Mutating a minibinder against a Paenibacillus DUF4304 protein

The target was a DUF4304 domain-containing protein from Paenibacillus, possibly just one domain of it. Its site combined polar and basic side chains on strands with neighbouring loops and helices bearing aromatic, aliphatic and acidic groups.

Target sequence: MSENILTSSEINQIYKEIIVDVYEALKPLGFRKKGVLNLVRIDGCMYQKMNFQKHTYSPLMTLNVTFRPLFLKNTEDNTLESSKRLCFFESDLHNWYEIQLNYKETSNKIIKLIIDKVLPYYDGLNTSKLVLEKLSELPSYLHQQLILFSALKEHDSEISSRYLDIILQGLHDHKKDVEGINSDVSGFNNGIKYYSDLKLMVDNKNFAEIDLLLLGYEGEFLKKVKKFF

The starting design, a helical minibinder of 89 residues: MSNKELLKVLREFKEEVYERKKEEKSSEHESEDLEEVLILADQIENAIDEGDDDELEEDLLKLANSPFLRKKFKEFFKKLYKFYQKYSK

Predicted starting complex, target first:
């Protein structure tokens, strides 16, 4: 008796059926589709995204859980969102989920993890104040702009100034590294000017101007994503 | 540069990240950063496999502009940044 081996086409079809099951369960909670791989929601001042991922070589899948403040600068700030695999929310931190003929079991497990664990995680991070409370105590190269803009939103001069210094130093280091490969550095010069000007606003406690800037970014991002809602 | 070349660069990067995770030199913070860049590399590969060009561009930009890569993986960062510049044209 041979094992029940799925073809690549069958794996892909079942994977898409699991995505549909998860979407149908989350749609009443405000989640919408963005393309093939993503479910998205706006909650508080955060854009929440769940990105489906199929394993390249095995009939396995996972879900990547991310969030992004609405008020982030929308240019080359495709800064890293806080990103965690679904298995982070269970005891087996390396688990992937099976793509199999009895896929409803997989769908139900994923849905339960989202409702019981992921949604409370999002609720604990759906304001700039909560982001600062949870993330600013641990240095992270990946979260620098997330922390900076949350601190700007909260009018926190100390954290804002500290992360502006970190980002400016990173831009100077980045510029030096790419000069060695004969690349155009004008984008880094523009970034250095932008964050230097922002640091002057923070140093002068000009948070009224900063608030206007952040409202503009929020408006820009909402225009970009409103078509999904 | 082609998606085949990008996949090769990403495979080499992931191997280096896995080796670094084994070394137990990472702070709790750096270990989280290592996992997040692996997630992005996997997302890029998955977007290529699914033909989702919008997701591919979004994820590539995130990885190519990573301060963590600039600091900790300078050779890979130089390769990826150079590829990113060509890809966006």
């Amino acid at each position: 008796m041979s094992e029940n081996i799925l073809t690549s086409s069958e794996i892909n079809q079942i994977y898409k059926e699991i995505i549909v099951d998860v979407y149908e369960a989350l749609k009443p909670l405000g989640f919408r589709k963005k393309g093939v791989l993503n479910l998205v929601r706006i909650d508080g001042c955060m854009y929440q995204k769940m990105n489906f991922q199929k394993h390249t070589y095995s009939p396995l899948m996972t879900l990547n859980v991310t969030f992004r403040p609405l008020f982030l600068k929308n240019t080359e700030d495709n800064t890293l969102e806080s990103s965690k695999r679904l298995c982070f929310f269970e005891s087996d931190l390396h688990n992937w989920y099976e793509i199999q003929l009895n896929y409803k079991e997989t769908s139900n497990k994923i849905i339960k993890l989202i409702i019981d664990k992921v949604l409370p995680y999002y609720d604990g991070l759906n304001t700039s104040k909560l982001v600062l409370e949870k993330l600013s105590e641990l240095p992270s190269y990946l979260h620098q702009q997330l922390i900076l803009f949350s601190a700007l939103k909260e009018h926190d001069s100390e954290i804002s100034s500290r992360y502006l210094d970190i980002i400016l130093q990173g831009l100077h280091d980045h510029k030096k590294d790419v000069e060695g490969i004969n690349s155009d550095v004008s984008g880094f010069n523009n970034g250095i000017k932008y964050y230097s000007d922002l640091k002057l606003m923070v140093d002068n406690k000009n948070f009224a101007e900063i608030d206007l800037l952040l409202l503009g970014y929020e408006g820009e991002f909402l225009k970009k994503v409103k078509k999904f809602f | 540069m082609s998606n085949k070349e990008l996949l090769k660069v990403l495979r080499e990067f992931k191997e280096e990240v896995y080796e670094r995770k084994k070394e137990e030199k990472s702070s709790e913070h750096e270990s989280e950063d290592l996992e997040e860049v692996l997630i992005l590399a996997d997302q890029i590969e998955n977007a290529i496999d699914e033909g989702d060009d919008d997701e591919l561009e979004e994820d590539l930009l995130k990885l190519a502009n990573s301060p963590f890569l600039r600091k900790k993986f300078k050779e890979f960062f130089k390769k990826l940044y150079k590829f990113y510049q060509k890809y966006s044209k």

All structures and verdicts on binding here were computed, not measured. A script made each mutant from the best design so far, the incumbent. Residues in the discussion are the binder's unless marked as the target's.

E36→Y improved predicted binding over the start. The glutamate, in helix 2, had rested against target S83 and L142 and hydrogen bonded to target H143. Tyrosine kept that packing but hydrogen bonded to target E81 instead. A large ring with a polar tip plausibly suited this partly greasy, partly polar patch. This mutant became the incumbent.

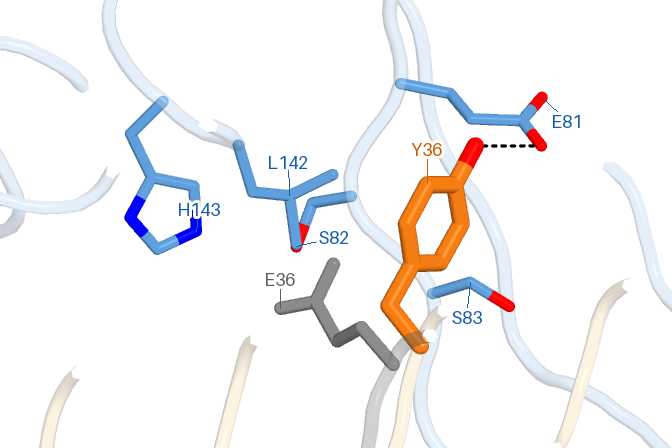
E36→Y near target E81, S83, L142 and H143, with the old side chain gray, the new one orange and target residues blue. In every panel, a dashed line is a polar contact in that particular model; a bond that most other predictions lack is treated as absent in the text.

With Y36→R, the modelled interface bound far worse. Arginine hydrogen bonded to target H143 and the target S83 backbone, but left target L142 and E81 and sat close to target K84. Lost hydrophobic contact and repulsion between positive charges likely outweighed the new bonds.

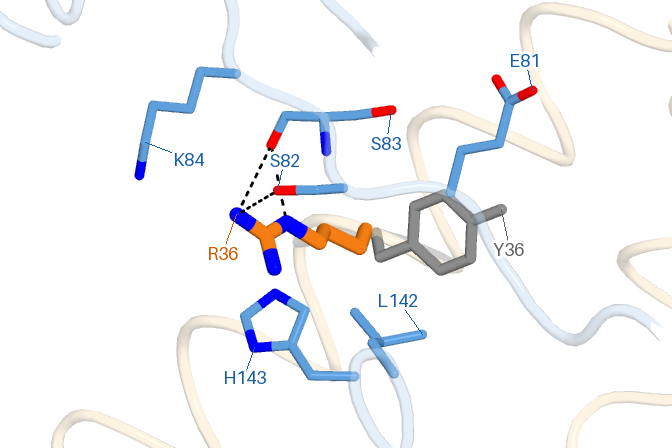
Y36→R beside target E81, S83, K84, L142 and H143.

The predicted effect of P67→Q was reduced target engagement. Proline in helix 4 had only grazed target Y141, whereas glutamine packed against it. The contacts did not explain the loss.

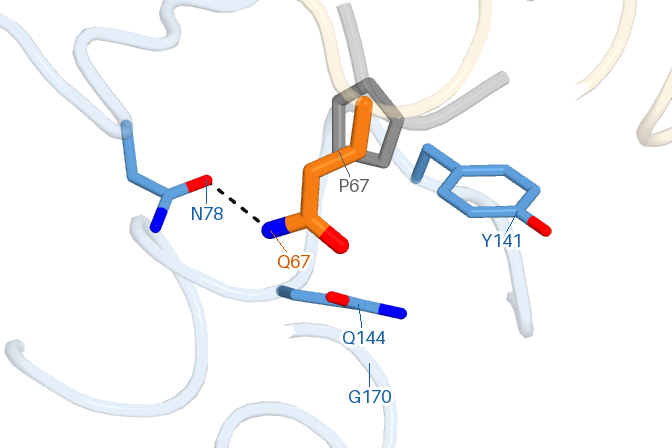
P67→Q with target Y141 and Q144.

After K22→E/N65→Y, affinity was expected to decrease. Position 22, in helix 1, had no lasting target contact either way. In helix 3, N65 had skimmed target E76, while tyrosine lay against target D77 and F188. Y36 also stopped packing against target E81. This pair alone could not assign the blame.

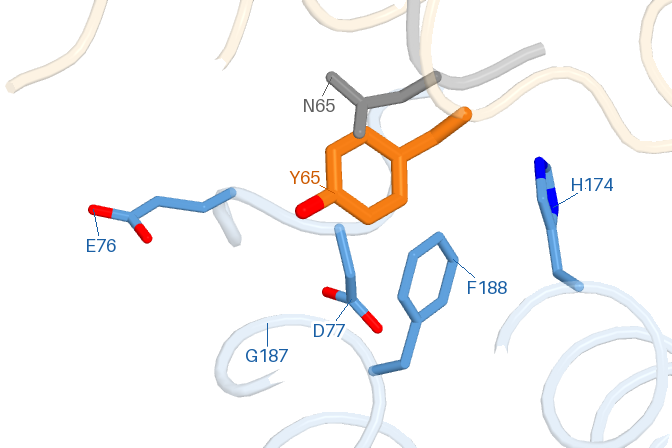
N65→Y among target E76, D77 and F188.

Carrying N46→Q/N65→Y, the design was predicted to be a weaker binder than the incumbent. Y65 again reached target D77 and F188. N46, in helix 2, had hydrogen bonded to the target F52 backbone and leaned on target Q53, but glutamine made only glancing contacts. Its extra methylene may have misplaced the amide, though Y65 could also have caused the drop.

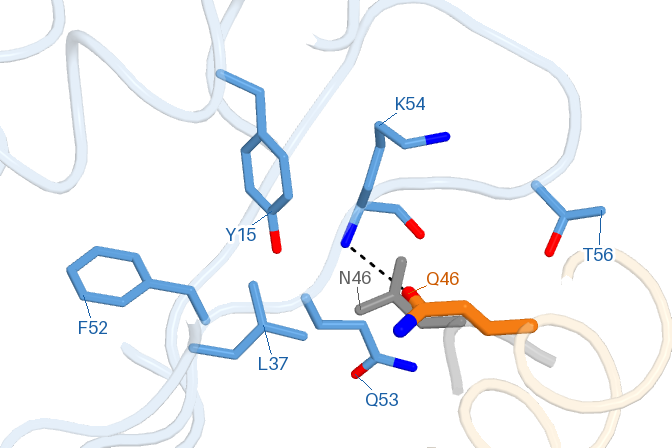
N46→Q near target F52, Q53, K54 and T56.

D59→N/N65→Y did essentially nothing to predicted binding, so the incumbent stayed. Position 59, in helix 3, made no steady target contact before or after, yet the binder shifted. Y65 settled against target H174 and F188, Y18 reached target H94, and Q43 let go of target N51 and N64. Gains and losses may have cancelled.

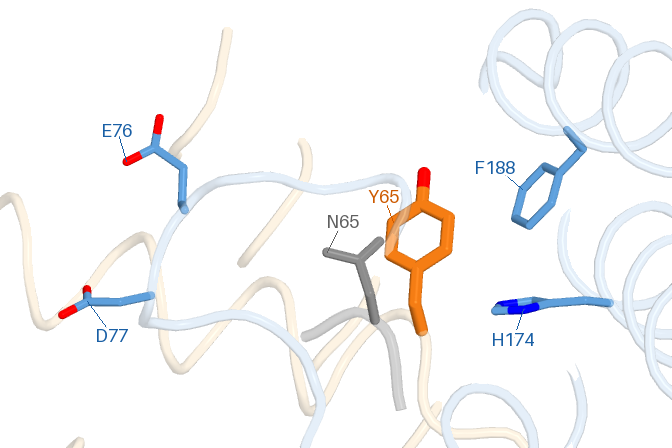
N65→Y with target H174 and F188.

With N65→Y alone, the modelled interface bound worse. Tyrosine exchanged a faint contact with target E76 for packing against target F188, which did not explain the decline. It did suggest that Y65 could account for the losses seen alongside K22→E and N46→Q.

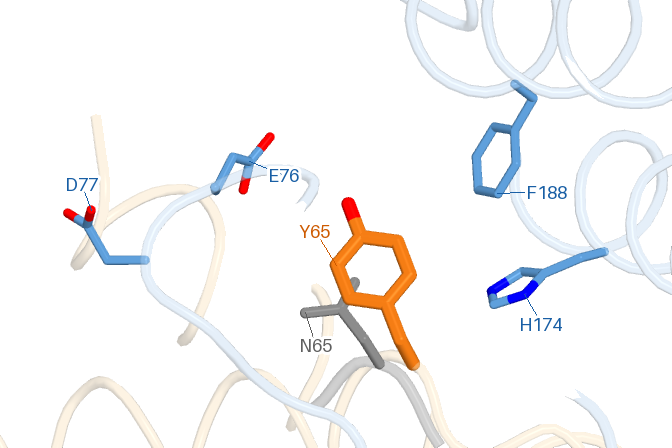
N65→Y beside target E76, D77, H174 and F188.

The computed effect of I39→R/R70→S was greatly reduced engagement. I39, in helix 2, had nestled against target N64, K84 and R85. Arginine kept target N64 and hydrogen bonded to target S83, but brought positive charge to an already basic strand. In helix 4, serine gave up R70's packing against target H174 and its salt bridge to target D177. The binder moved, and either mutation could have been responsible.

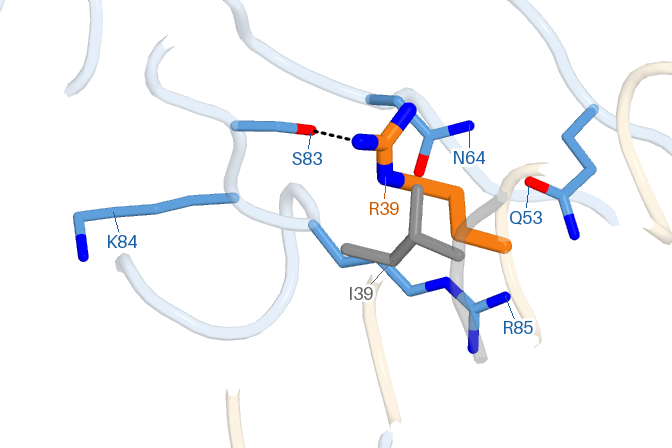
I39→R among target N64, S83, K84 and R85.

After Q43→A/D52→A, predicted affinity fell. Q43, in helix 2, had touched target N51 and hydrogen bonded to target N64, and alanine did neither. D52, in a loop, lost only marginal contact with target V36 and L37. The missing amide seemed the likelier cause, but it was not tested separately.

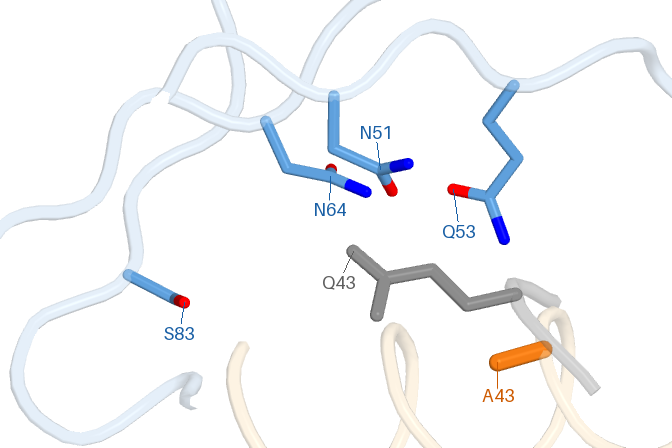
Q43→A near target N51, Q53 and N64.

Carrying E58→R/N65→Y, the design was predicted to be a stronger binder, and both mutations were kept. E58, in helix 3, had formed salt bridges with target K34 and K49, whereas arginine merely brushed target N78. The binder resettled, with Y65 against target F188, Y18 against target H94 and H29 against target S140, while Q43 released target N51 and N64. Since N65→Y alone had hurt, E58→R made the difference in this pair. Breaking the salt bridges perhaps freed the binder to sit more favorably.

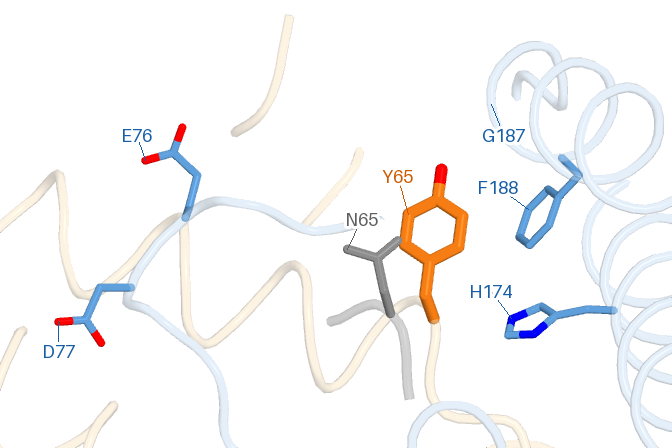
N65→Y near target H174, G187 and F188.

D33→E left predicted binding essentially level with the new incumbent and was not kept. Both acids, in helix 2, hydrogen bonded to target S140 and the backbone of target Y141 and L142. This spot apparently accepted a carboxylate at either length.

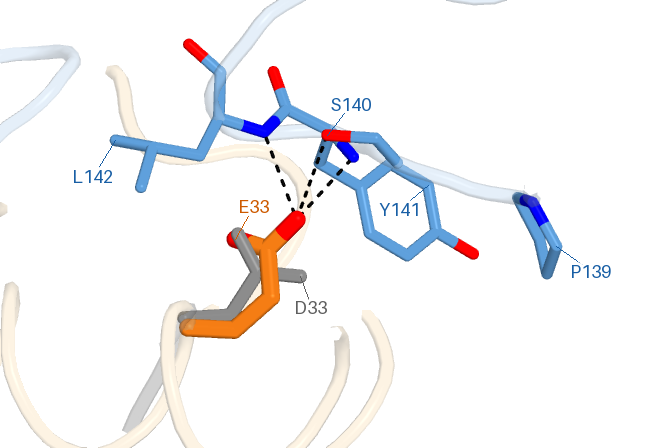
D33→E beside target S140, Y141 and L142.

With Y65→D, the modelled interface bound about the same, and tyrosine stayed. Aspartate lost the packing against target F188, while K71 gained a salt bridge to target D173. Either the ring contributed little or new contacts compensated.

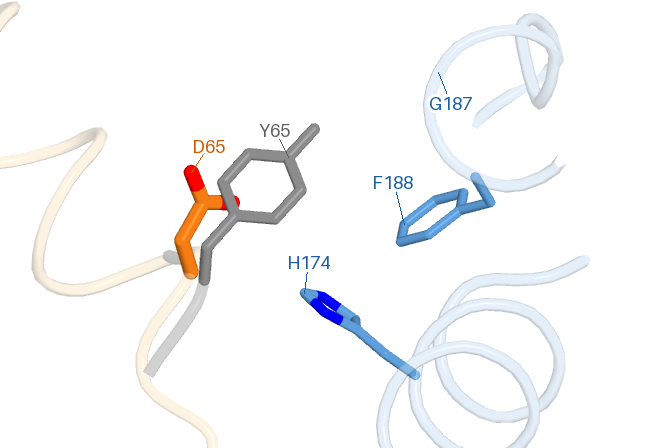
Y65→D with target H174, G187 and F188.

The predicted effect of I39→N/R70→Q was weaker engagement. Asparagine hydrogen bonded to target N64 and R85, where isoleucine had packed. Glutamine turned R70's salt bridge with target D177 into a hydrogen bond and lost contact with target D173. K71 and K74 picked up salt bridges to those acids, but apparently did not make up for the lost hydrophobic bulk, the lost arginine, or both.

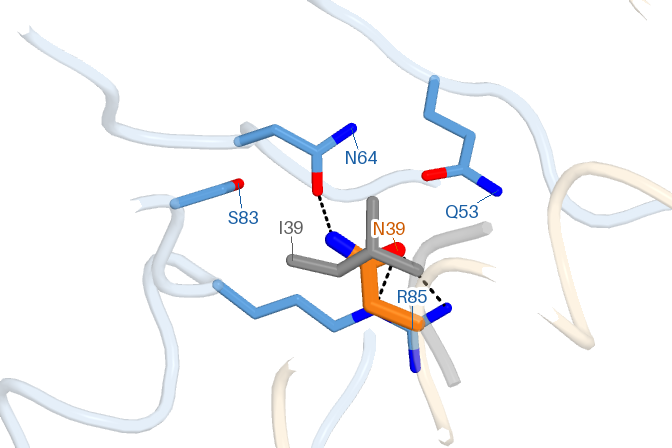
I39→N near target N64, S83 and R85.

After E45→D, affinity was expected to stay put, and the incumbent stood. Either acid at this helix 2 position only skirted target T56 and Y57, so its length probably mattered little.

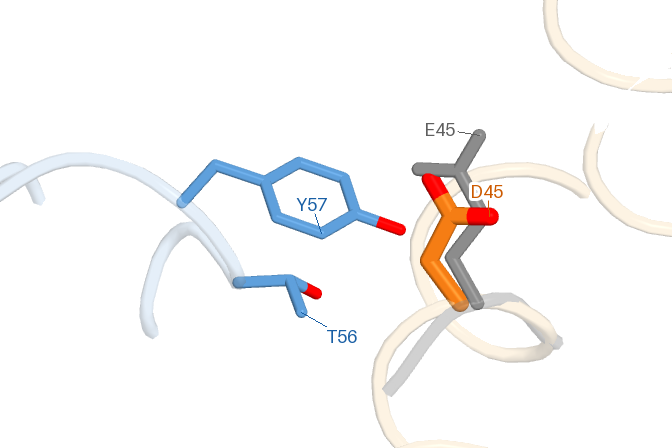
E45→D beside target T56 and Y57.

Carrying E32→H/Y36→L, the design was computed to be a weaker binder. E32, in helix 2, had made a salt bridge to target K84, touched target F88 and hydrogen bonded to target H143. Histidine simply rested against target H143. Leucine retained tyrosine's partners in the shifted arrangement, target L80 and L142, but offered less surface. The two effects could not be separated.

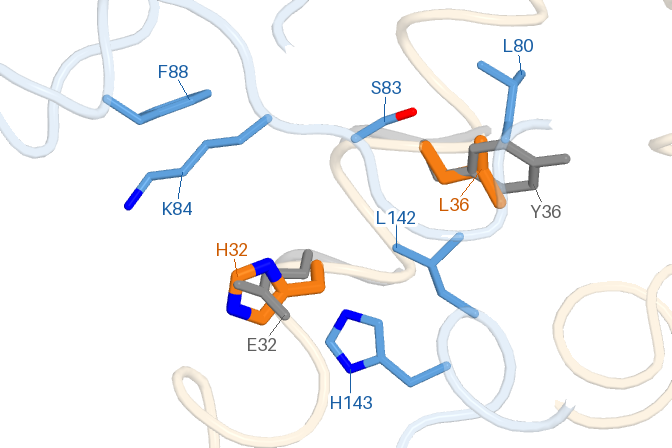
E32→H/Y36→L among target L80, K84, F88, L142 and H143.

L38→W reduced predicted binding. Leucine, in helix 2, had scarcely reached target R85. Tryptophan packed against target H94, but D42 lost target W96 and the N46 backbone lost its hydrogen bond to target T56. The bulky ring may have eased the rest of the helix away.

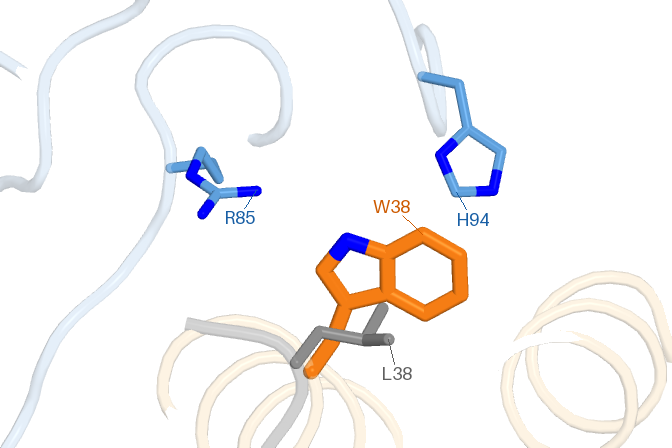
L38→W with target R85 and H94.

With E32→V/Q85→E, the modelled interface bound better, and both mutations were kept. Valine gave up E32's contacts, salt bridge included, to lie against the hydrophobic target L142. In helix 5, E85 kept glutamine's contact with target S183 and added hydrogen bonds to it and to the target D184 backbone. Nearby, K82 gained a hydrogen bond to the target I181 backbone. The benefit could have come from either end of the interface.

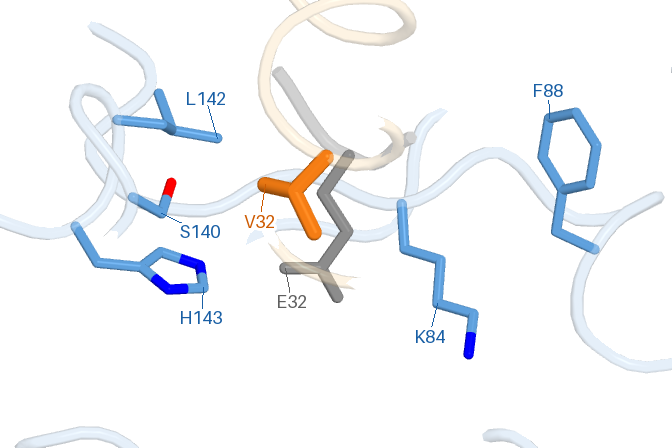
E32→V near target K84, F88, L142 and H143.

That mutant was the best overall, carrying E32→V/E36→Y/E58→R/N65→Y/Q85→E. It was predicted to bind far better than the start, and its interface was modelled with confidence.

Final sequence: MSNKELLKVLREFKEEVYERKKEEKSSEHESVDLEYVLILADQIENAIDEGDDDELERDLLKLAYSPFLRKKFKEFFKKLYKFYEKYSK

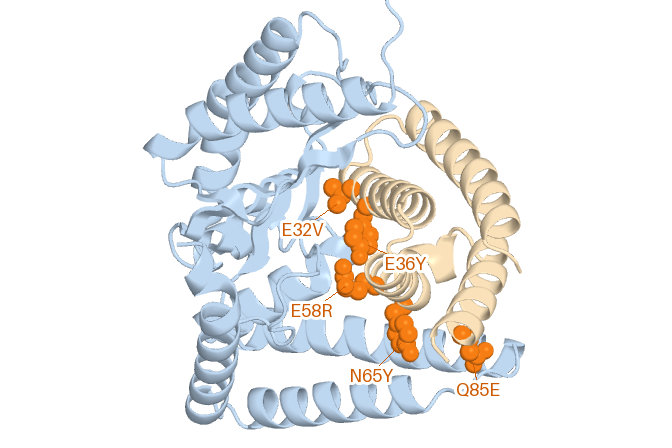
The whole final complex, with the target pale blue, the binder pale orange and side chains that differ from the start as orange spheres.

Taken together, the predictions favored a helix 2 with tyrosine at 36 against target L80 and L142, a carboxylate at 33 for target S140 and the adjoining backbone, and, on evidence from paired mutations only, isoleucine at 39 against target N64 and R85. D42 paired with target R85, and N46 supplied a short amide for the target backbone. Across the interface, the best design held arginine at 70 against target D177, and the aromatic F77 and Y81 against target H174, V178, I181 and F188, though those rings were never varied. Valine at 32 and glutamate at 85 were favored as a pair, and arginine at 58 beat glutamate alongside Y65. Positions 45 and, after the shift, 65 tolerated aspartate.

The predictions disfavored arginine at 36 beside target K84, tryptophan at 38, glutamine at 67, and replacing I39 and R70 together. They also argued against judging a mutation by its own contacts, since extra packing sometimes came with a loss and a broken salt bridge with a gain.